# A nanobody against a RelE/StbE family toxin

The target was an addiction module toxin of the RelE/StbE family, from Coriobacteriales.

Target sequence: MFEIKVEAQFKVDYKRTMRMHPQLKSEFKAAVAELVAHGSLPAEYGAHELSNPGGNYNGHIDFHLSDGLVDVVVLYLPHKTNPMIRLVRMGTHQELFQGPLG

Starting nanobody, numbered sequentially: QVQLVESGGGLVQPGGSLRLSCAASGFSSAGLTIETMGWFRQAPGQGLEAVAAILILVELTYYADSVKGRFTISRDNSKNTLYLQMNSLRAEDTAVYYCAASTRSTLSLGLNYDYWGQGTLVTVSS

All structures and effects on binding were computational predictions, not measurements.

## CDR2 and the flanking polar contacts

The first variant made V58I and Y62F in the binder. Val58 had touched target Val6, Phe10 and Tyr14, and Tyr62 had met target Met1 and Val36. Following these changes, the binder was predicted to bind more tightly, and it became the parent. Ile58 lay against target Tyr14 and Phe28, giving up a backbone hydrogen bond to Tyr14, while Phe62 kept the tyrosine's partners. Greasier side chains may have suited these nonpolar surfaces, though neither change was isolated.

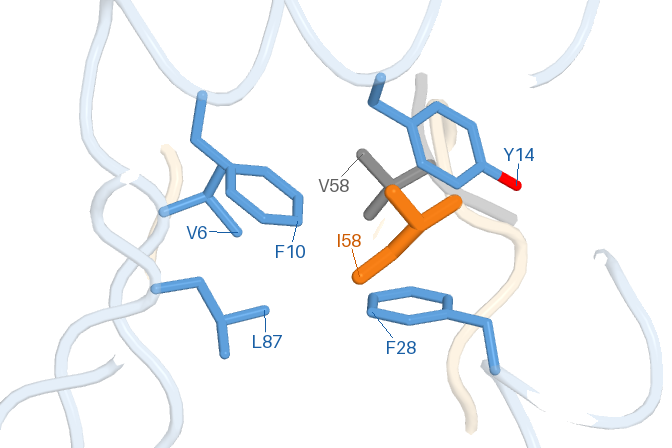
V58I near target Tyr14 and Phe28, with the old side chain gray, the new one orange and target residues blue. Throughout, dashed lines are the polar contacts of just the one model drawn; the text goes by what most predictions agree on, which may be fewer bonds.

E35V and S108E replaced a salt bridge to target Lys11 and a hydrogen bond to target Glu3, respectively. For this pair, modelled binding was looser than the parent's. Val35 had no lasting contact, Glu108 sat near the like-charged Glu3, and binder Ser105 lost its hydrogen bonds to the target. Lost attraction and added repulsion probably both contributed.

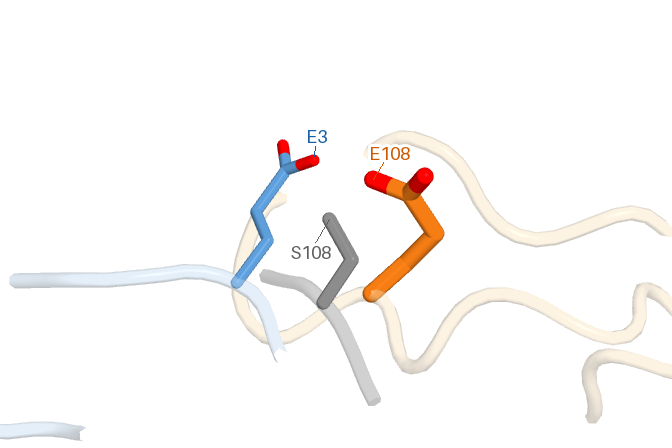
S108E beside target Glu3.

Next came L57I and E59W. Leu57 had rested on target Lys11, Tyr14 and Lys15, and Glu59 had paired with target Lys29. Carrying both changes, the binder was expected to attach less firmly. Ile57 reached only Lys15, and Trp59 leaned on Lys29 without a salt bridge. Branching nearer the backbone may have cost position 57 its reach along the helix.

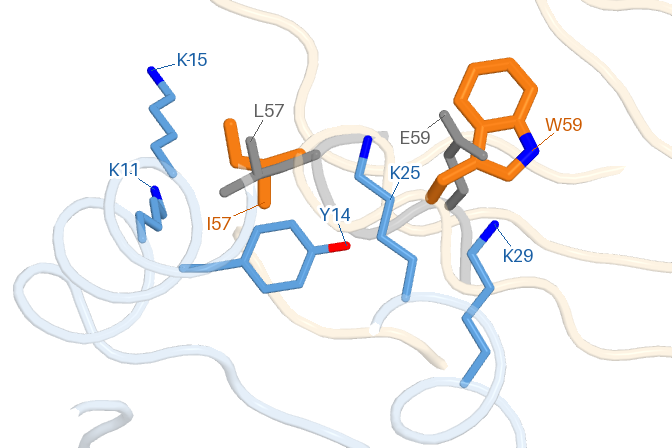
L57I and E59W with target Lys11, Tyr14, Lys15 and Lys29.

## CDR3 along the target strand, with its CDR2 neighbours

L107R and S108R altered Leu107, whose backbone hydrogen-bonded to that of target Ile4, and Ser108, which bonded to target Glu3. Computed binding was greatly diminished. The complex could not be placed reliably, so contacts offered no explanation.

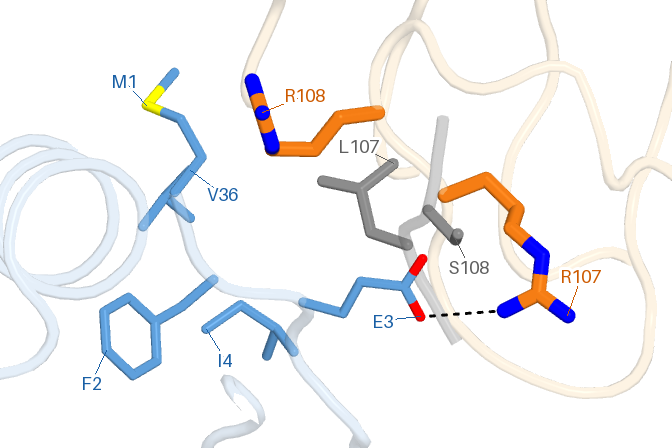
L107R and S108R near target Met1, Glu3 and Ile4.

L55P and L107D changed Leu55, which touched target Val6, and again the backbone partner of target Ile4. With these made, the binder was predicted to bind far worse. No trustworthy arrangement emerged, leaving proline's backbone restriction and aspartate's charge as conjectural causes.

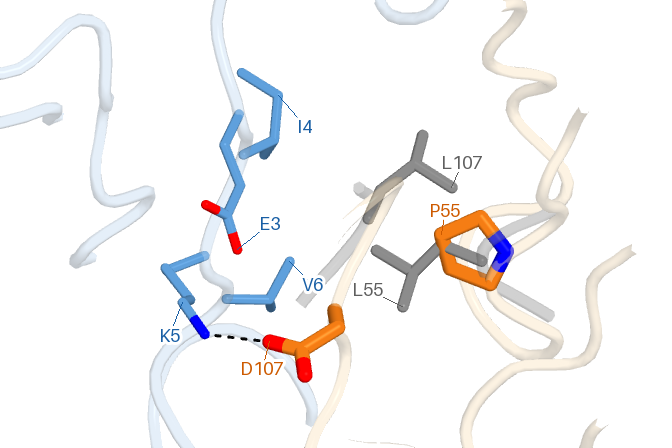
L55P and L107D with target Glu3, Ile4, Lys5 and Val6.

I58L and S105W followed. Ile58 had contacted target Tyr14 and Phe28, while Ser105 had hydrogen-bonded to target Lys11 and the Val6 backbone. After these changes, predicted binding was less tight. The geometry was uncertain, although tryptophan might have crowded the paired backbones.

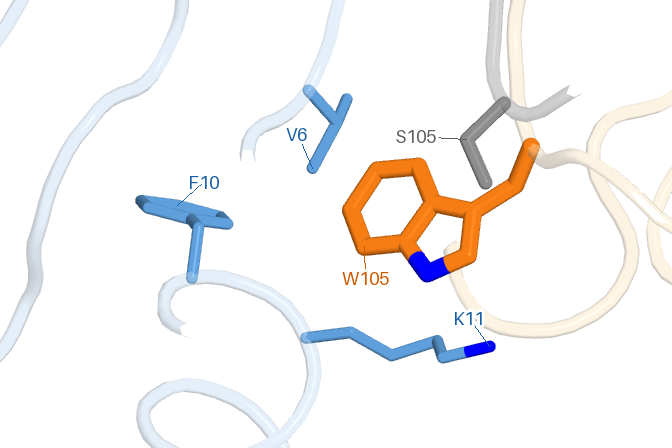
S105W near target Val6, Phe10 and Lys11.

T106E and S108G changed Thr106, which only grazed target Glu3, Ile4 and Lys5, and removed the serine bonded to Glu3. Here the modelled binding was tighter, and both changes were carried forward. Glu106 formed a salt bridge with Lys5, while Gly108 scarcely met Glu3. The new charge pair apparently outweighed the lost hydrogen bond and Glu106's own proximity to Glu3.

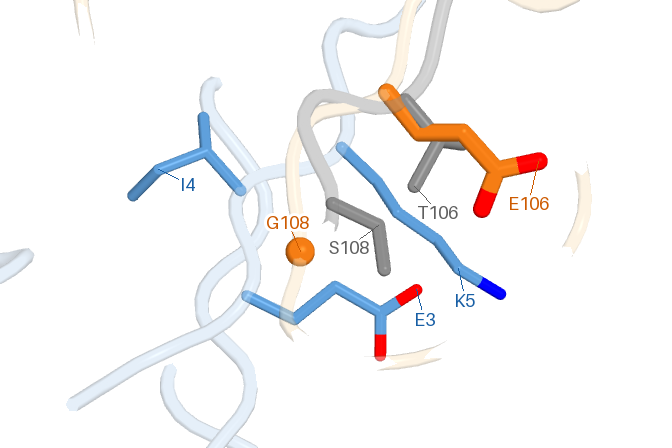
T106E and S108G beside target Glu3, Ile4 and Lys5.

F62L and S105N came next. In this parent, Phe62 touched target Met1, and Ser105 engaged target Val6 and Lys11. Carrying the pair, the binder was expected to attach far more firmly, and it became the parent. Leu62 reached target Val36 as well as Met1, and Asn105 kept the backbone bond to Val6 but not the bond to Lys11. Binder Ile58 and Leu60 gained target Val32 and Ala33, respectively, while binder Glu59 traded its salt bridges for a backbone hydrogen bond to target Lys29. CDR2 may have settled better against the helix, through either change or both.

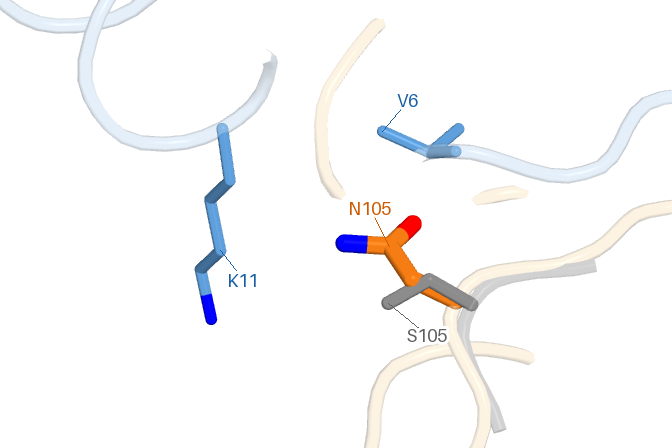
S105N with target Val6 and Lys11.

## The aromatic patch and the strand edge

I58F and E106T replaced Ile58, which lay against target Tyr14, Phe28 and Val32, and the glutamate paired with target Lys5. Computed binding was diminished. Phe58 gained target Val6, Phe10 and Leu87 but left Val32, and Thr106 touched only target Glu3. The broader aromatic contact seemingly could not repay the missing salt bridge.

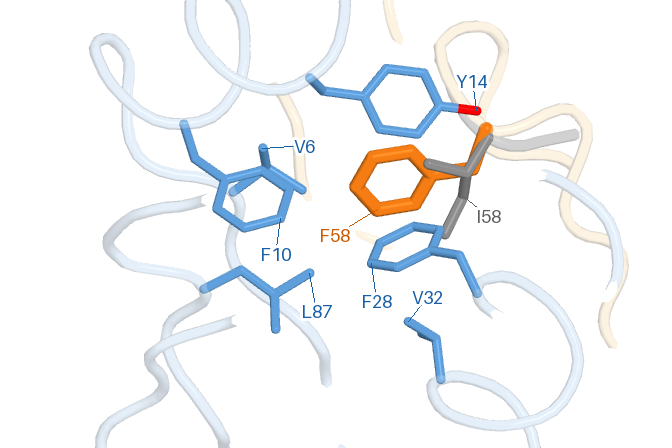
I58F among target Val6, Phe10, Tyr14, Phe28, Val32 and Leu87.

L107N and L109G removed the leucines that bonded to the target's Ile4 backbone and touched its Met1, respectively. With both made, the binder was predicted to bind far worse. Neither new residue held a stable contact, and binder Leu62 also lost Met1. The leucines probably helped seat CDR3 along the strand.

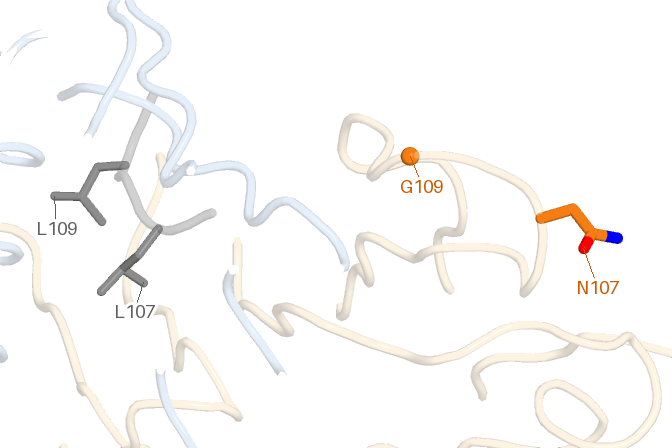
L107N and L109G, with the old binder laid onto the new pose and no target residue close enough to draw.

T33I and E106T changed CDR1's Thr33, which brushed target Lys11, and again the partner of target Lys5. Following this pair, modelled binding was much less tight. Ile33 remained peripheral, Thr106 met target Glu3 instead of Lys5, and binder Leu62 lost target Met1. The broken salt bridge was again a likely cause, though a cost from Ile33 could not be excluded.

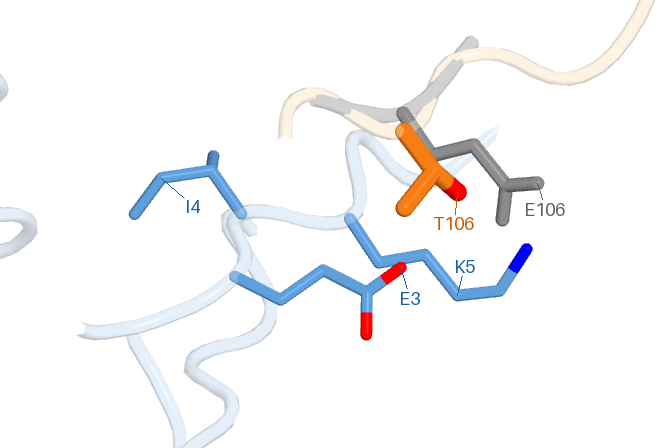
E106T beside target Glu3, Ile4 and Lys5.

L62Y and E106I altered the leucine spanning target Met1 and Val36 and the glutamate bridging to target Lys5. For this variant, the prediction was much looser binding. Tyr62 kept only Met1, and Ile106 still touched Lys5 without pairing with its charge. Mere contact with that lysine seemed insufficient, and the ring may have fitted less well than leucine.

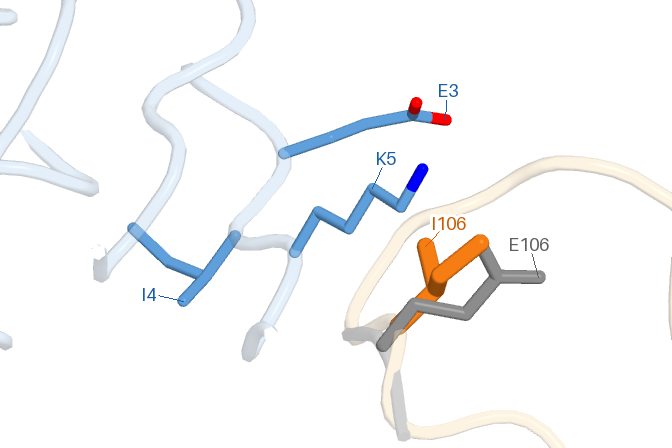
E106I with target Glu3, Ile4 and Lys5.

## The helical face and the adjoining strand

L57Q and L107M changed Leu57, resting on target Lys11, Tyr14 and Lys15, and Leu107, bonded to the target's Ile4 backbone. Carrying them, the binder was expected to attach far less firmly. Met107 preserved the backbone bond. Gln57 hydrogen-bonded to Lys15 but left Tyr14, and binder Ile58 lost target Phe28 and Val32. A polar bond was probably a poor exchange for that hydrophobic contact.

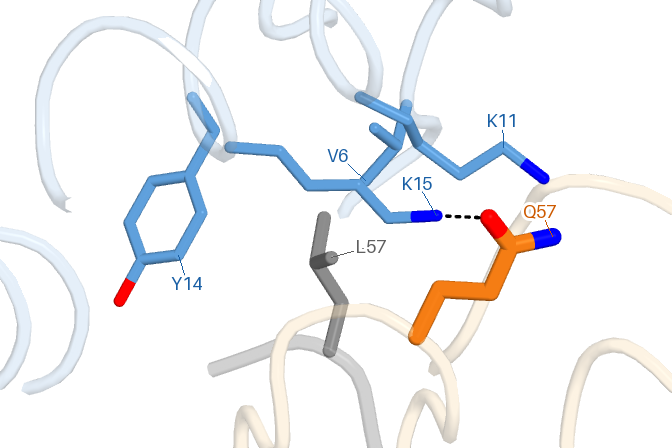
L57Q near target Lys11, Tyr14 and Lys15.

N105F and L111R replaced Asn105, paired with target Val6, and Leu111, which lay against target Glu3. Computed binding was sharply diminished. Phe105 retained the backbone bond and reached target Lys11, but Arg111 found no steady partner despite Glu3's opposite charge. Losing the leucine's contact or adding bulk at 105 could have been responsible.

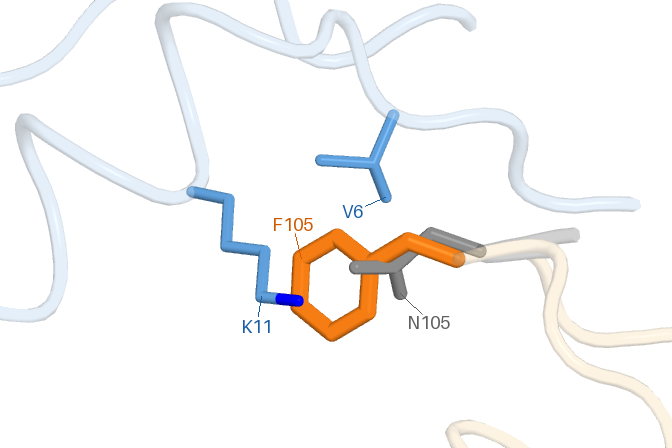
N105F beside target Val6 and Lys11.

L60R and E106I changed the leucine covering target Val32 and Ala33 and the glutamate paired with target Lys5. With these made, the binder was predicted to bind far worse. No dependable structure explained it, but placing a charge on a nonpolar patch while removing a salt bridge was plausibly costly.

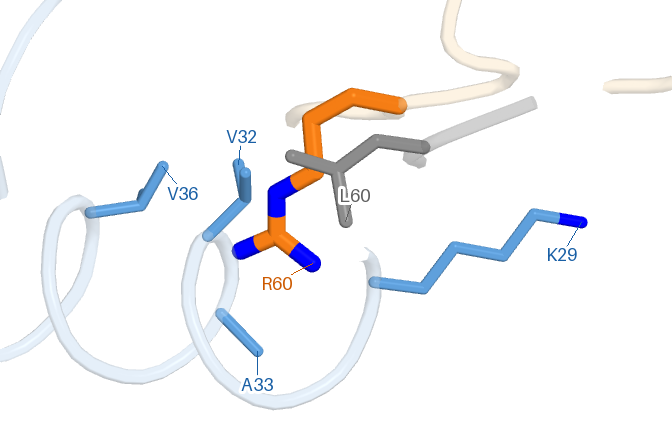
L60R near target Lys29, Val32, Ala33 and Val36.

L57V and L60M altered Leu57, on target Lys11, Tyr14 and Lys15, and Leu60, on target Val32 and Ala33. After both changes, modelled binding was much less tight. Met60 kept those partners and added target Lys29, whereas Val57 reached only Lys11. Like isoleucine and glutamine here, valine lost Tyr14, suggesting that leucine's shape mattered.

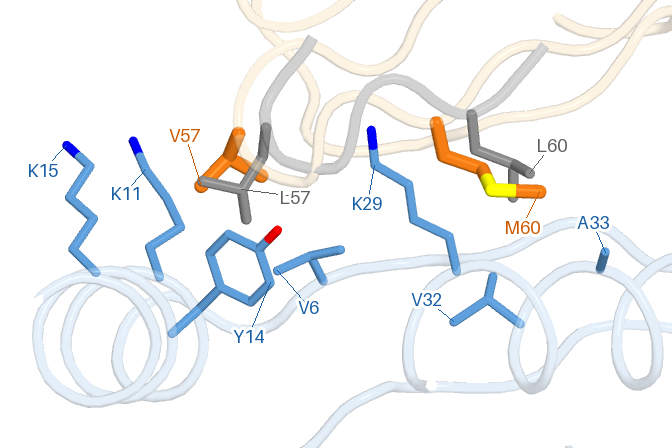
L57V and L60M with target Lys11, Tyr14, Lys15, Lys29, Val32 and Ala33.

## The whole interface

The best design carried V58I, Y62L, S105N, T106E and S108G. Its interface was confidently modelled, and it was predicted to bind far more tightly than the starting nanobody.

Final sequence: QVQLVESGGGLVQPGGSLRLSCAASGFSSAGLTIETMGWFRQAPGQGLEAVAAILILIELTLYADSVKGRFTISRDNSKNTLYLQMNSLRAEDTAVYYCAASTRNELGLGLNYDYWGQGTLVTVSS

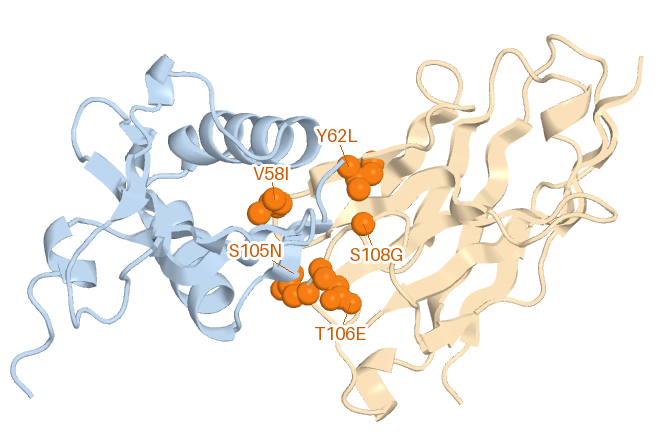
The final complex, with the target pale blue, the binder pale orange and side chains that differ from the start as orange spheres.

The predictions favored aliphatic CDR2 side chains against the target's helices: Leu57 on Lys11, Tyr14 and Lys15, Ile58 on Tyr14, Phe28 and Val32, Leu60 on Val32 and Ala33, and Leu62 on Val36 and nearby Met1. In CDR3, they favored backbone pairing from a small polar Asn105 and from Leu107 to target Val6 and Ile4, supported by Leu109 and Leu111. Acidic binder residues at 35 and 106 complemented target Lys11 and Lys5.

They disfavored variants that removed those acids, replaced Leu57 or Leu107, put aromatic rings at 58 or 105, or introduced charge at 60, 108 or 111. Because the changes came in pairs, each single-position preference remained an inference, best supported where it recurred, as at 57, 106 and 107.